The target is a mobilization protein from Weeksellaceae.

Target sequence: MKRNKKIEIRVSENEKKMISDKAERTGLKTSEYIRKSSLDKSLNFRFSKEEIEAWKNLTFISTALRNLTNILSKENREELISELKNINEQIKVEIQKFLR

Starting binder: MSSHRRPEKPFEKPNIPYLLELFDLVSDLIDLVEDPDSVDTRSVRRRIRRIIRIVERAKRRPIRQAARQ

Every structure and effect described here is computed, and none rests on a binding measurement.

## Trial 1: Pro62Trp

What does Pro62Trp do in the binder's second helix?

Prediction: It is expected to make little difference, so the starting design remains the current lead. Proline rests against the target's Trp55; tryptophan also reaches Glu51 as the binder shifts, without evident benefit.

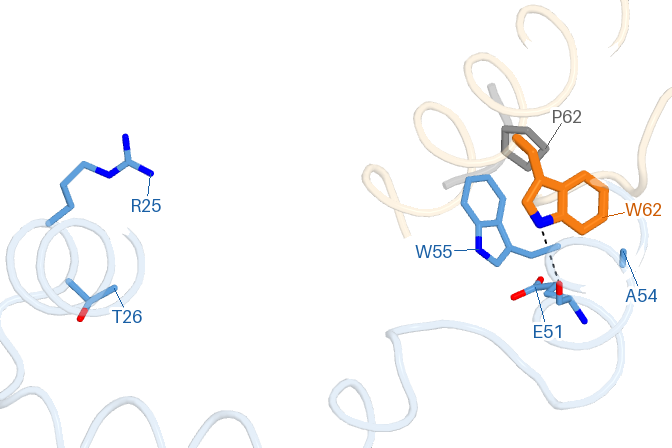
Pro62Trp (old side chain gray, new orange) with target residues in blue, including Glu51, Ala54 and Trp55. In every panel, a dashed line is a polar contact in that particular model; a bond that most other predictions lack is treated as absent in the text.

## Trial 2: Thr41Met and Arg61Lys

How do Thr41Met and Arg61Lys, both in the second helix, fare?

Prediction: They are computed to be neutral and are dropped. Position 41 loosens its contact with the target's Leu72, while the binder's Ile48 picks that residue up. Position 61 loses only a glancing contact with target Trp55.

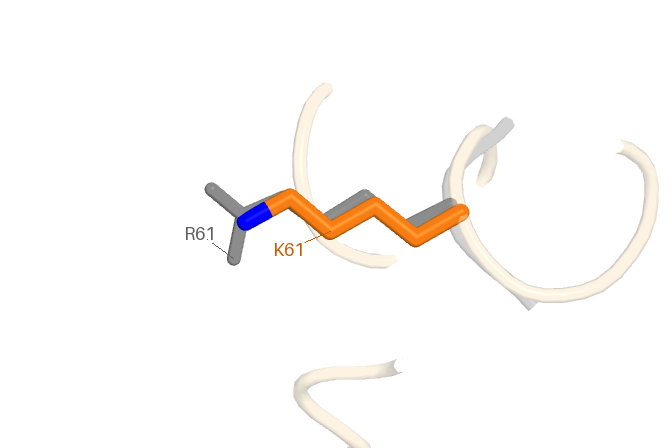
Arg61Lys, with no target residue near enough to draw.

## Trial 3: Glu12Arg and Pro62Val

What if Glu12Arg, in the first helix, accompanies Pro62Val?

Prediction: The pair is expected to help and becomes the current lead. Neither residue at 12 touches the target steadily here, and position 62 trades target Trp55 for Glu51. The binder shifts, bringing its Phe11, Ala58 and Ala66 against the target's Glu51, Leu58 and Phe47, respectively. This broader fit may explain the gain, though neither substitution is isolated.

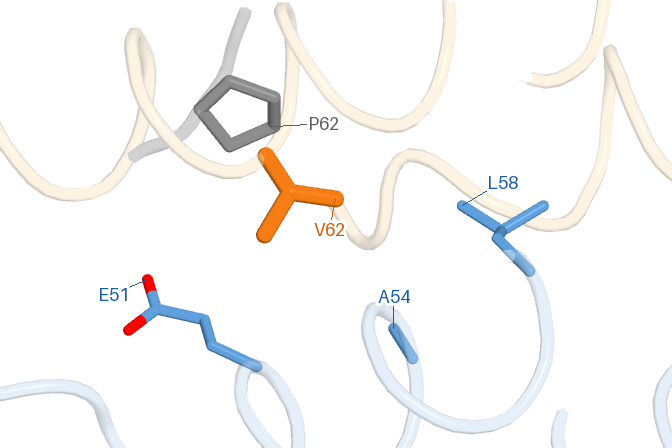
Pro62Val with the target's Glu51, Ala54 and Leu58.

## Trial 4: Leu19His and Gln69Asn

What comes of first-helix Leu19His with Gln69Asn at the binder's tail?

Prediction: They are predicted to be harmless but no improvement, and are dropped. Histidine keeps leucine's contacts with the target's Ile91, Glu94 and Ile95, loses Phe98 and hydrogen-bonds to Asn57. Either residue at 69 only grazes target Glu51.

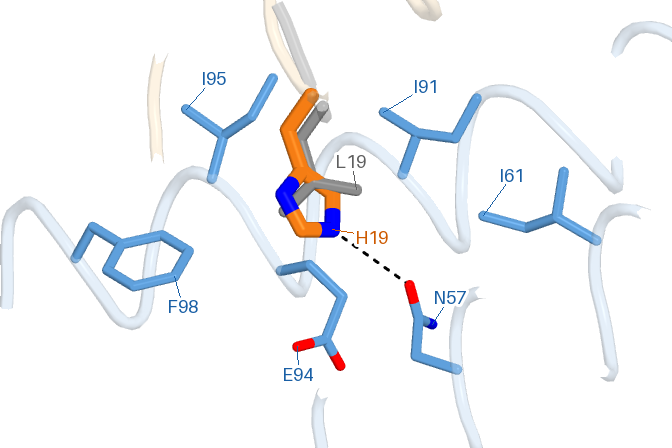
Leu19His with target residues including Asn57, Ile91, Glu94, Ile95 and Phe98.

## Trial 5: Ile52Leu

Does moving a side-chain branch with Ile52Leu matter in the second helix?

Prediction: The effect is computed to be neutral, and the current lead stands. Leucine adds the target's Ser62 to existing contacts with Leu65 and Arg66, but the binder's Lys59 loses its hydrogen bond to target Thr59.

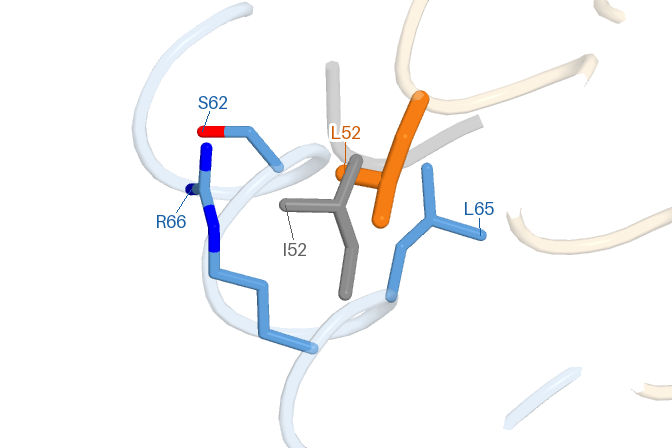
Ile52Leu with the target's Ser62, Leu65 and Arg66.

## Trial 6: Asn15Met and Ile52Leu

What happens when first-helix Asn15Met joins Ile52Leu?

Prediction: This is computed to be favorable, and both are kept. Leu52 makes the same contacts as in trial 5, and the binder's Val62 gains target Trp55. Since Ile52Leu alone is neutral, Met15 probably matters, alone or in combination. Like asparagine it lies against the target's Phe98, but its nonpolar chain may suit that ring better.

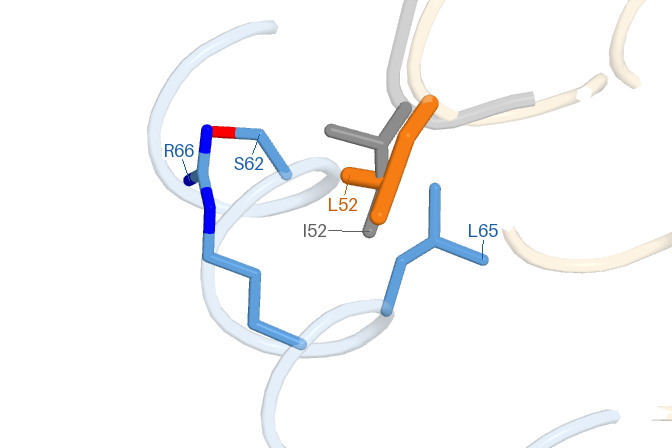
Ile52Leu with the target's Ser62, Leu65 and Arg66.

## Trial 7: Leu19Phe and Lys59Asn

How does the binder respond to Leu19Phe and Lys59Asn, one in each helix?

Prediction: The pair is expected to hurt and is discarded. Phe19 additionally reaches the target's Ala54, Trp55 and Leu58, but Asn59 only brushes Trp55 and Thr59, where lysine lay along both and Leu58. The binder shifts, and its Phe11 leaves target Glu50, Glu51 and Phe98. Losing lysine's long chain is a plausible cause.

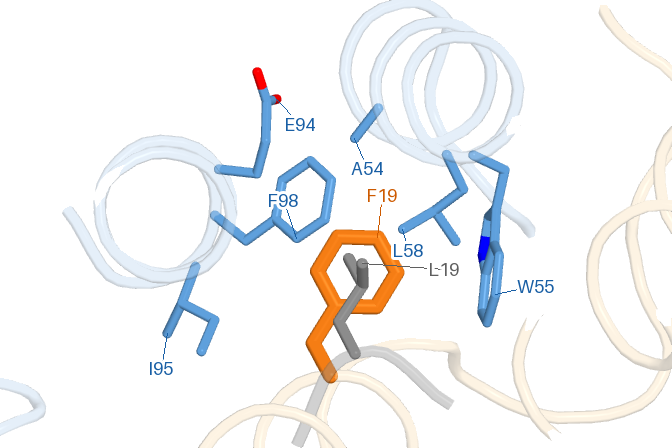
Leu19Phe with the target's Ala54, Trp55, Leu58, Glu94, Ile95 and Phe98.

## Trial 8: Phe23Trp and Leu29Val

What about Phe23Trp and Leu29Val along the first helix?

Prediction: Together they are predicted to be harmful and are set aside. Tryptophan keeps the target's Asn88 and Ile91 while exchanging Lys92 for Ile95, and valine still meets Leu84. These small differences do not explain the decline.

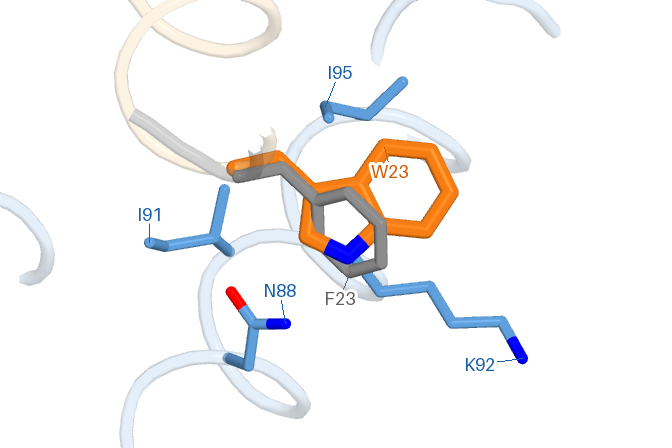
Phe23Trp with the target's Asn88, Ile91, Lys92 and Ile95.

## Trial 9: Phe11Tyr and Ser27Thr

What do Phe11Tyr and Ser27Thr, two small additions to the first helix, bring?

Prediction: The result is computed to be unfavorable, so neither is kept. Thr27 preserves serine's hydrogen bond to the target's Asn88, but Tyr11 loses phenylalanine's contacts with Glu50, Glu51 and Phe98. Its added hydroxyl may fit poorly there.

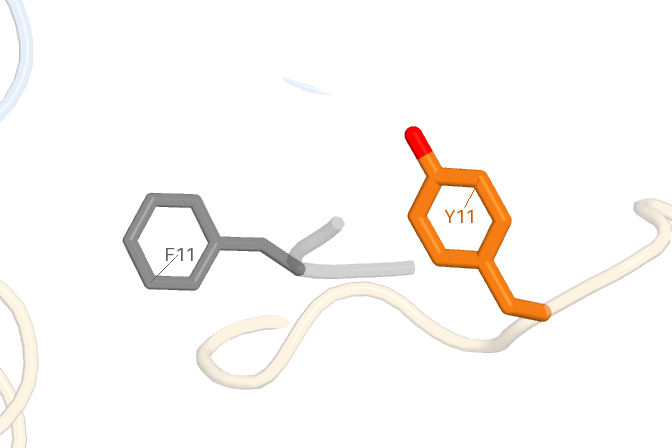
Phe11Tyr, with no target residue near enough to draw.

## Trial 10: Val33Gln and Gln69Phe

What follows from Val33Gln, late in the first helix, and Gln69Phe at the tail?

Prediction: They are expected to hurt badly and are discarded. Val33 nestles against the target's Leu80 and Ile81, with a backbone hydrogen bond to Arg77; polar glutamine meets Leu84 and Lys85 instead as the binder shifts. Phe69 loses glutamine's hydrogen bond to target Glu51, and the binder's Phe11 and Ile16 leave target Phe98. Either substitution could be responsible.

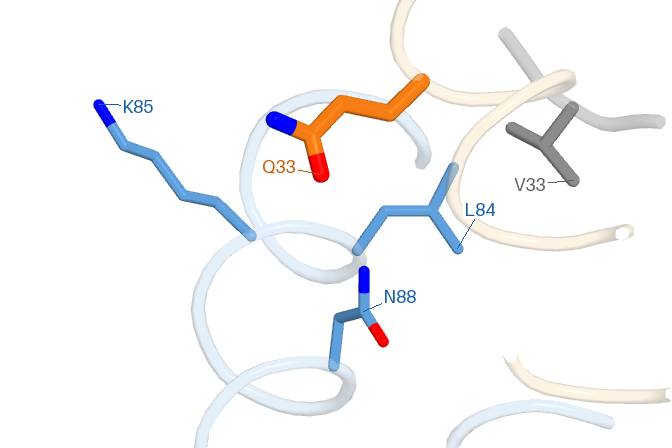
Val33Gln with the target's Leu84, Lys85 and Asn88.

## Trial 11: Leu22Met

How does Leu22Met fare in the middle of the first helix?

Prediction: It is predicted to be helpful and enters the current lead. Both side chains touch the target's Ile91. Elsewhere, the binder's Ile48 gains target Leu65, while two backbone hydrogen bonds to target Arg77 disappear. Flexible methionine may let the helices settle better, but the contacts give no clear reason.

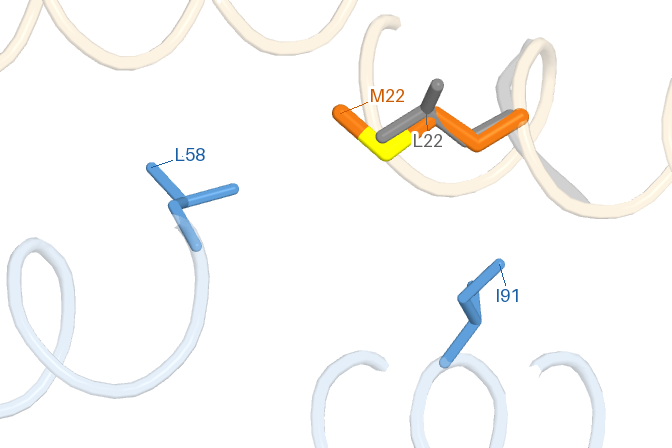
Leu22Met with the target's Leu58 and Ile91.

## Trial 12: Leu19Phe and Ser27Lys

What does Leu19Phe do when paired with Ser27Lys?

Prediction: The pair is expected to change little and is dropped. Position 19 trades the target's Phe98 for Leu58, and Lys27 gives up serine's hydrogen bond to Asn88. Phenylalanine seems tolerable at 19, which points toward Lys59Asn in trial 7 without proving it.

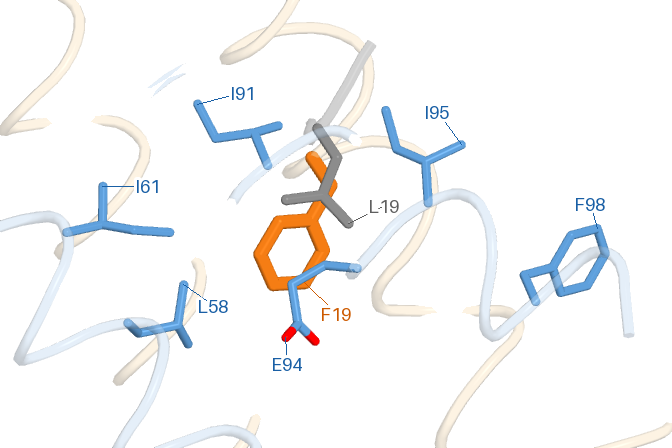
Leu19Phe with target residues including Leu58, Ile91, Glu94, Ile95 and Phe98.

## Trial 13: Leu19His and Gln65His

What about two histidines, Leu19His and second-helix Gln65His?

Prediction: The combination is computed to be favorable and becomes the current lead. His19 retains leucine's contacts with the target's Ile91, Glu94, Ile95 and Phe98. His65 hydrogen-bonds to target Glu51, which glutamine simply rested against. Donating to that carboxylate may supply the gain, though Gln65His is never tested alone.

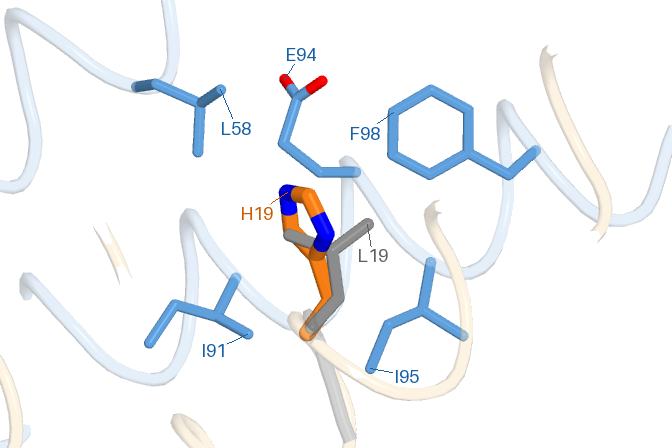
Leu19His with the target's Leu58, Ile91, Glu94, Ile95 and Phe98.

## Trial 14: Val33Ile

Does the extra carbon of Val33Ile matter?

Prediction: It is predicted to be harmless, with no gain, and is not kept. Isoleucine touches the target's Arg77, Leu80 and Ile81 just as valine does, suggesting that either nonpolar residue suffices.

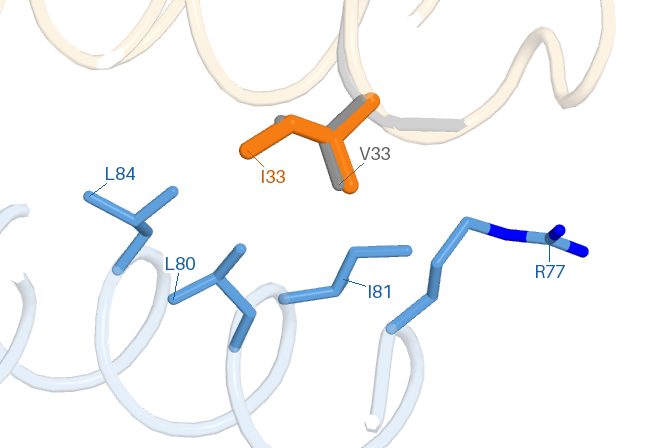
Val33Ile with the target's Arg77, Leu80, Ile81 and Leu84.

## Trial 15: Ser27Thr and Val33Ile

And if Ser27Thr accompanies Val33Ile?

Prediction: The pair is computed to be neutral, leaving the current lead unchanged. Thr27 keeps the hydrogen bond to the target's Asn88. Position 33 loses Leu80 but gains a backbone hydrogen bond to Arg77, and the binder's Glu34 loses its salt bridge to target Lys85. Threonine's apparent tolerance makes Phe11Tyr the likelier cause in trial 9.

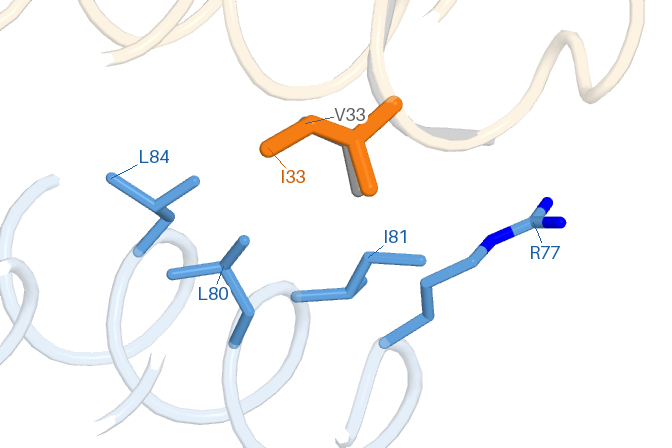
Val33Ile with the target's Arg77, Leu80, Ile81 and Leu84.

## Trial 16: Ile16Val and Lys59Leu

What do Ile16Val and Lys59Leu, one in each helix, do?

Prediction: They are predicted to be very harmful and are discarded. In the current lead, Ile16 meets the target's Phe98 and Leu99, while Lys59 lies along Trp55 and Leu58 and hydrogen-bonds to Thr59. Both replacements are shorter, and leucine cannot make that bond. The variant cannot be placed reliably on the target, so its contacts are unknown.

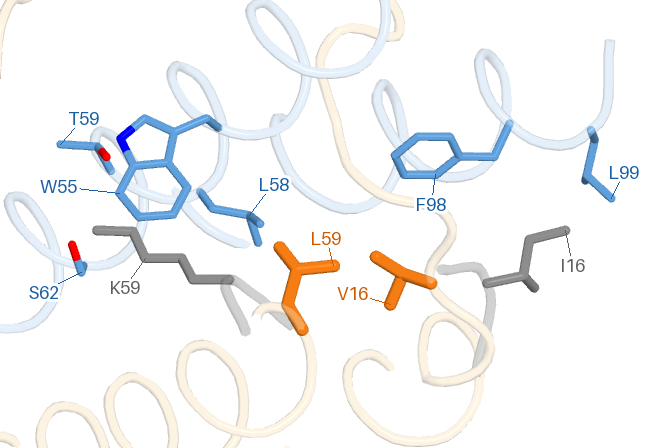
Lys59Leu and Ile16Val overlaid on the earlier pose, with the target's Trp55, Leu58, Thr59, Ser62, Phe98 and Leu99.

## What the target wants

The best design, from trial 13, carries Glu12Arg, Asn15Met, Leu19His, Leu22Met, Ile52Leu, Pro62Val and Gln65His. It is predicted to be far better than the start, with a confidently modelled interface.

Final binder: MSSHRRPEKPFRKPMIPYHLEMFDLVSDLIDLVEDPDSVDTRSVRRRIRRILRIVERAKRRVIRHAARQ

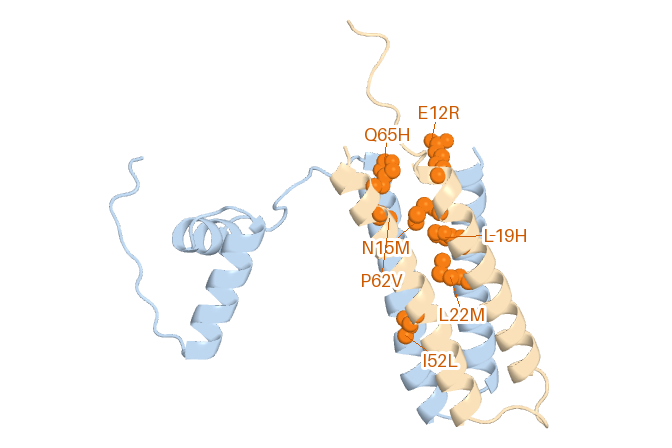
The final complex, with the target pale blue, the binder pale orange and substituted side chains as orange spheres.

The predictions favor two largely nonpolar helical faces. On the first, the binder's Met15, Ile16, Phe23, Ile30 and Val33 follow the target from Phe98 to Leu80, with Phe11 against target Ala54. Position 19 accepts leucine, histidine or phenylalanine. On the second, the binder's Ile48, Leu52, Val62 and Ile63 cover the target's Leu68, Leu65 and Trp55.

Polar partners complete the modelled fit. The binder's Arg12, Glu34 and Glu56 form salt bridges with the target's Glu50, Lys85 and Arg66, respectively, while its Ser27, Lys59 and His65 hydrogen-bond to target Asn88, Thr59 and Glu51.

The predictions favor keeping lysine at 59 and avoiding tyrosine at 11, valine at 16, glutamine at 33, phenylalanine at 69, and tryptophan at 23 with valine at 29. Each of these warnings comes from a paired substitution, so individual blame remains uncertain.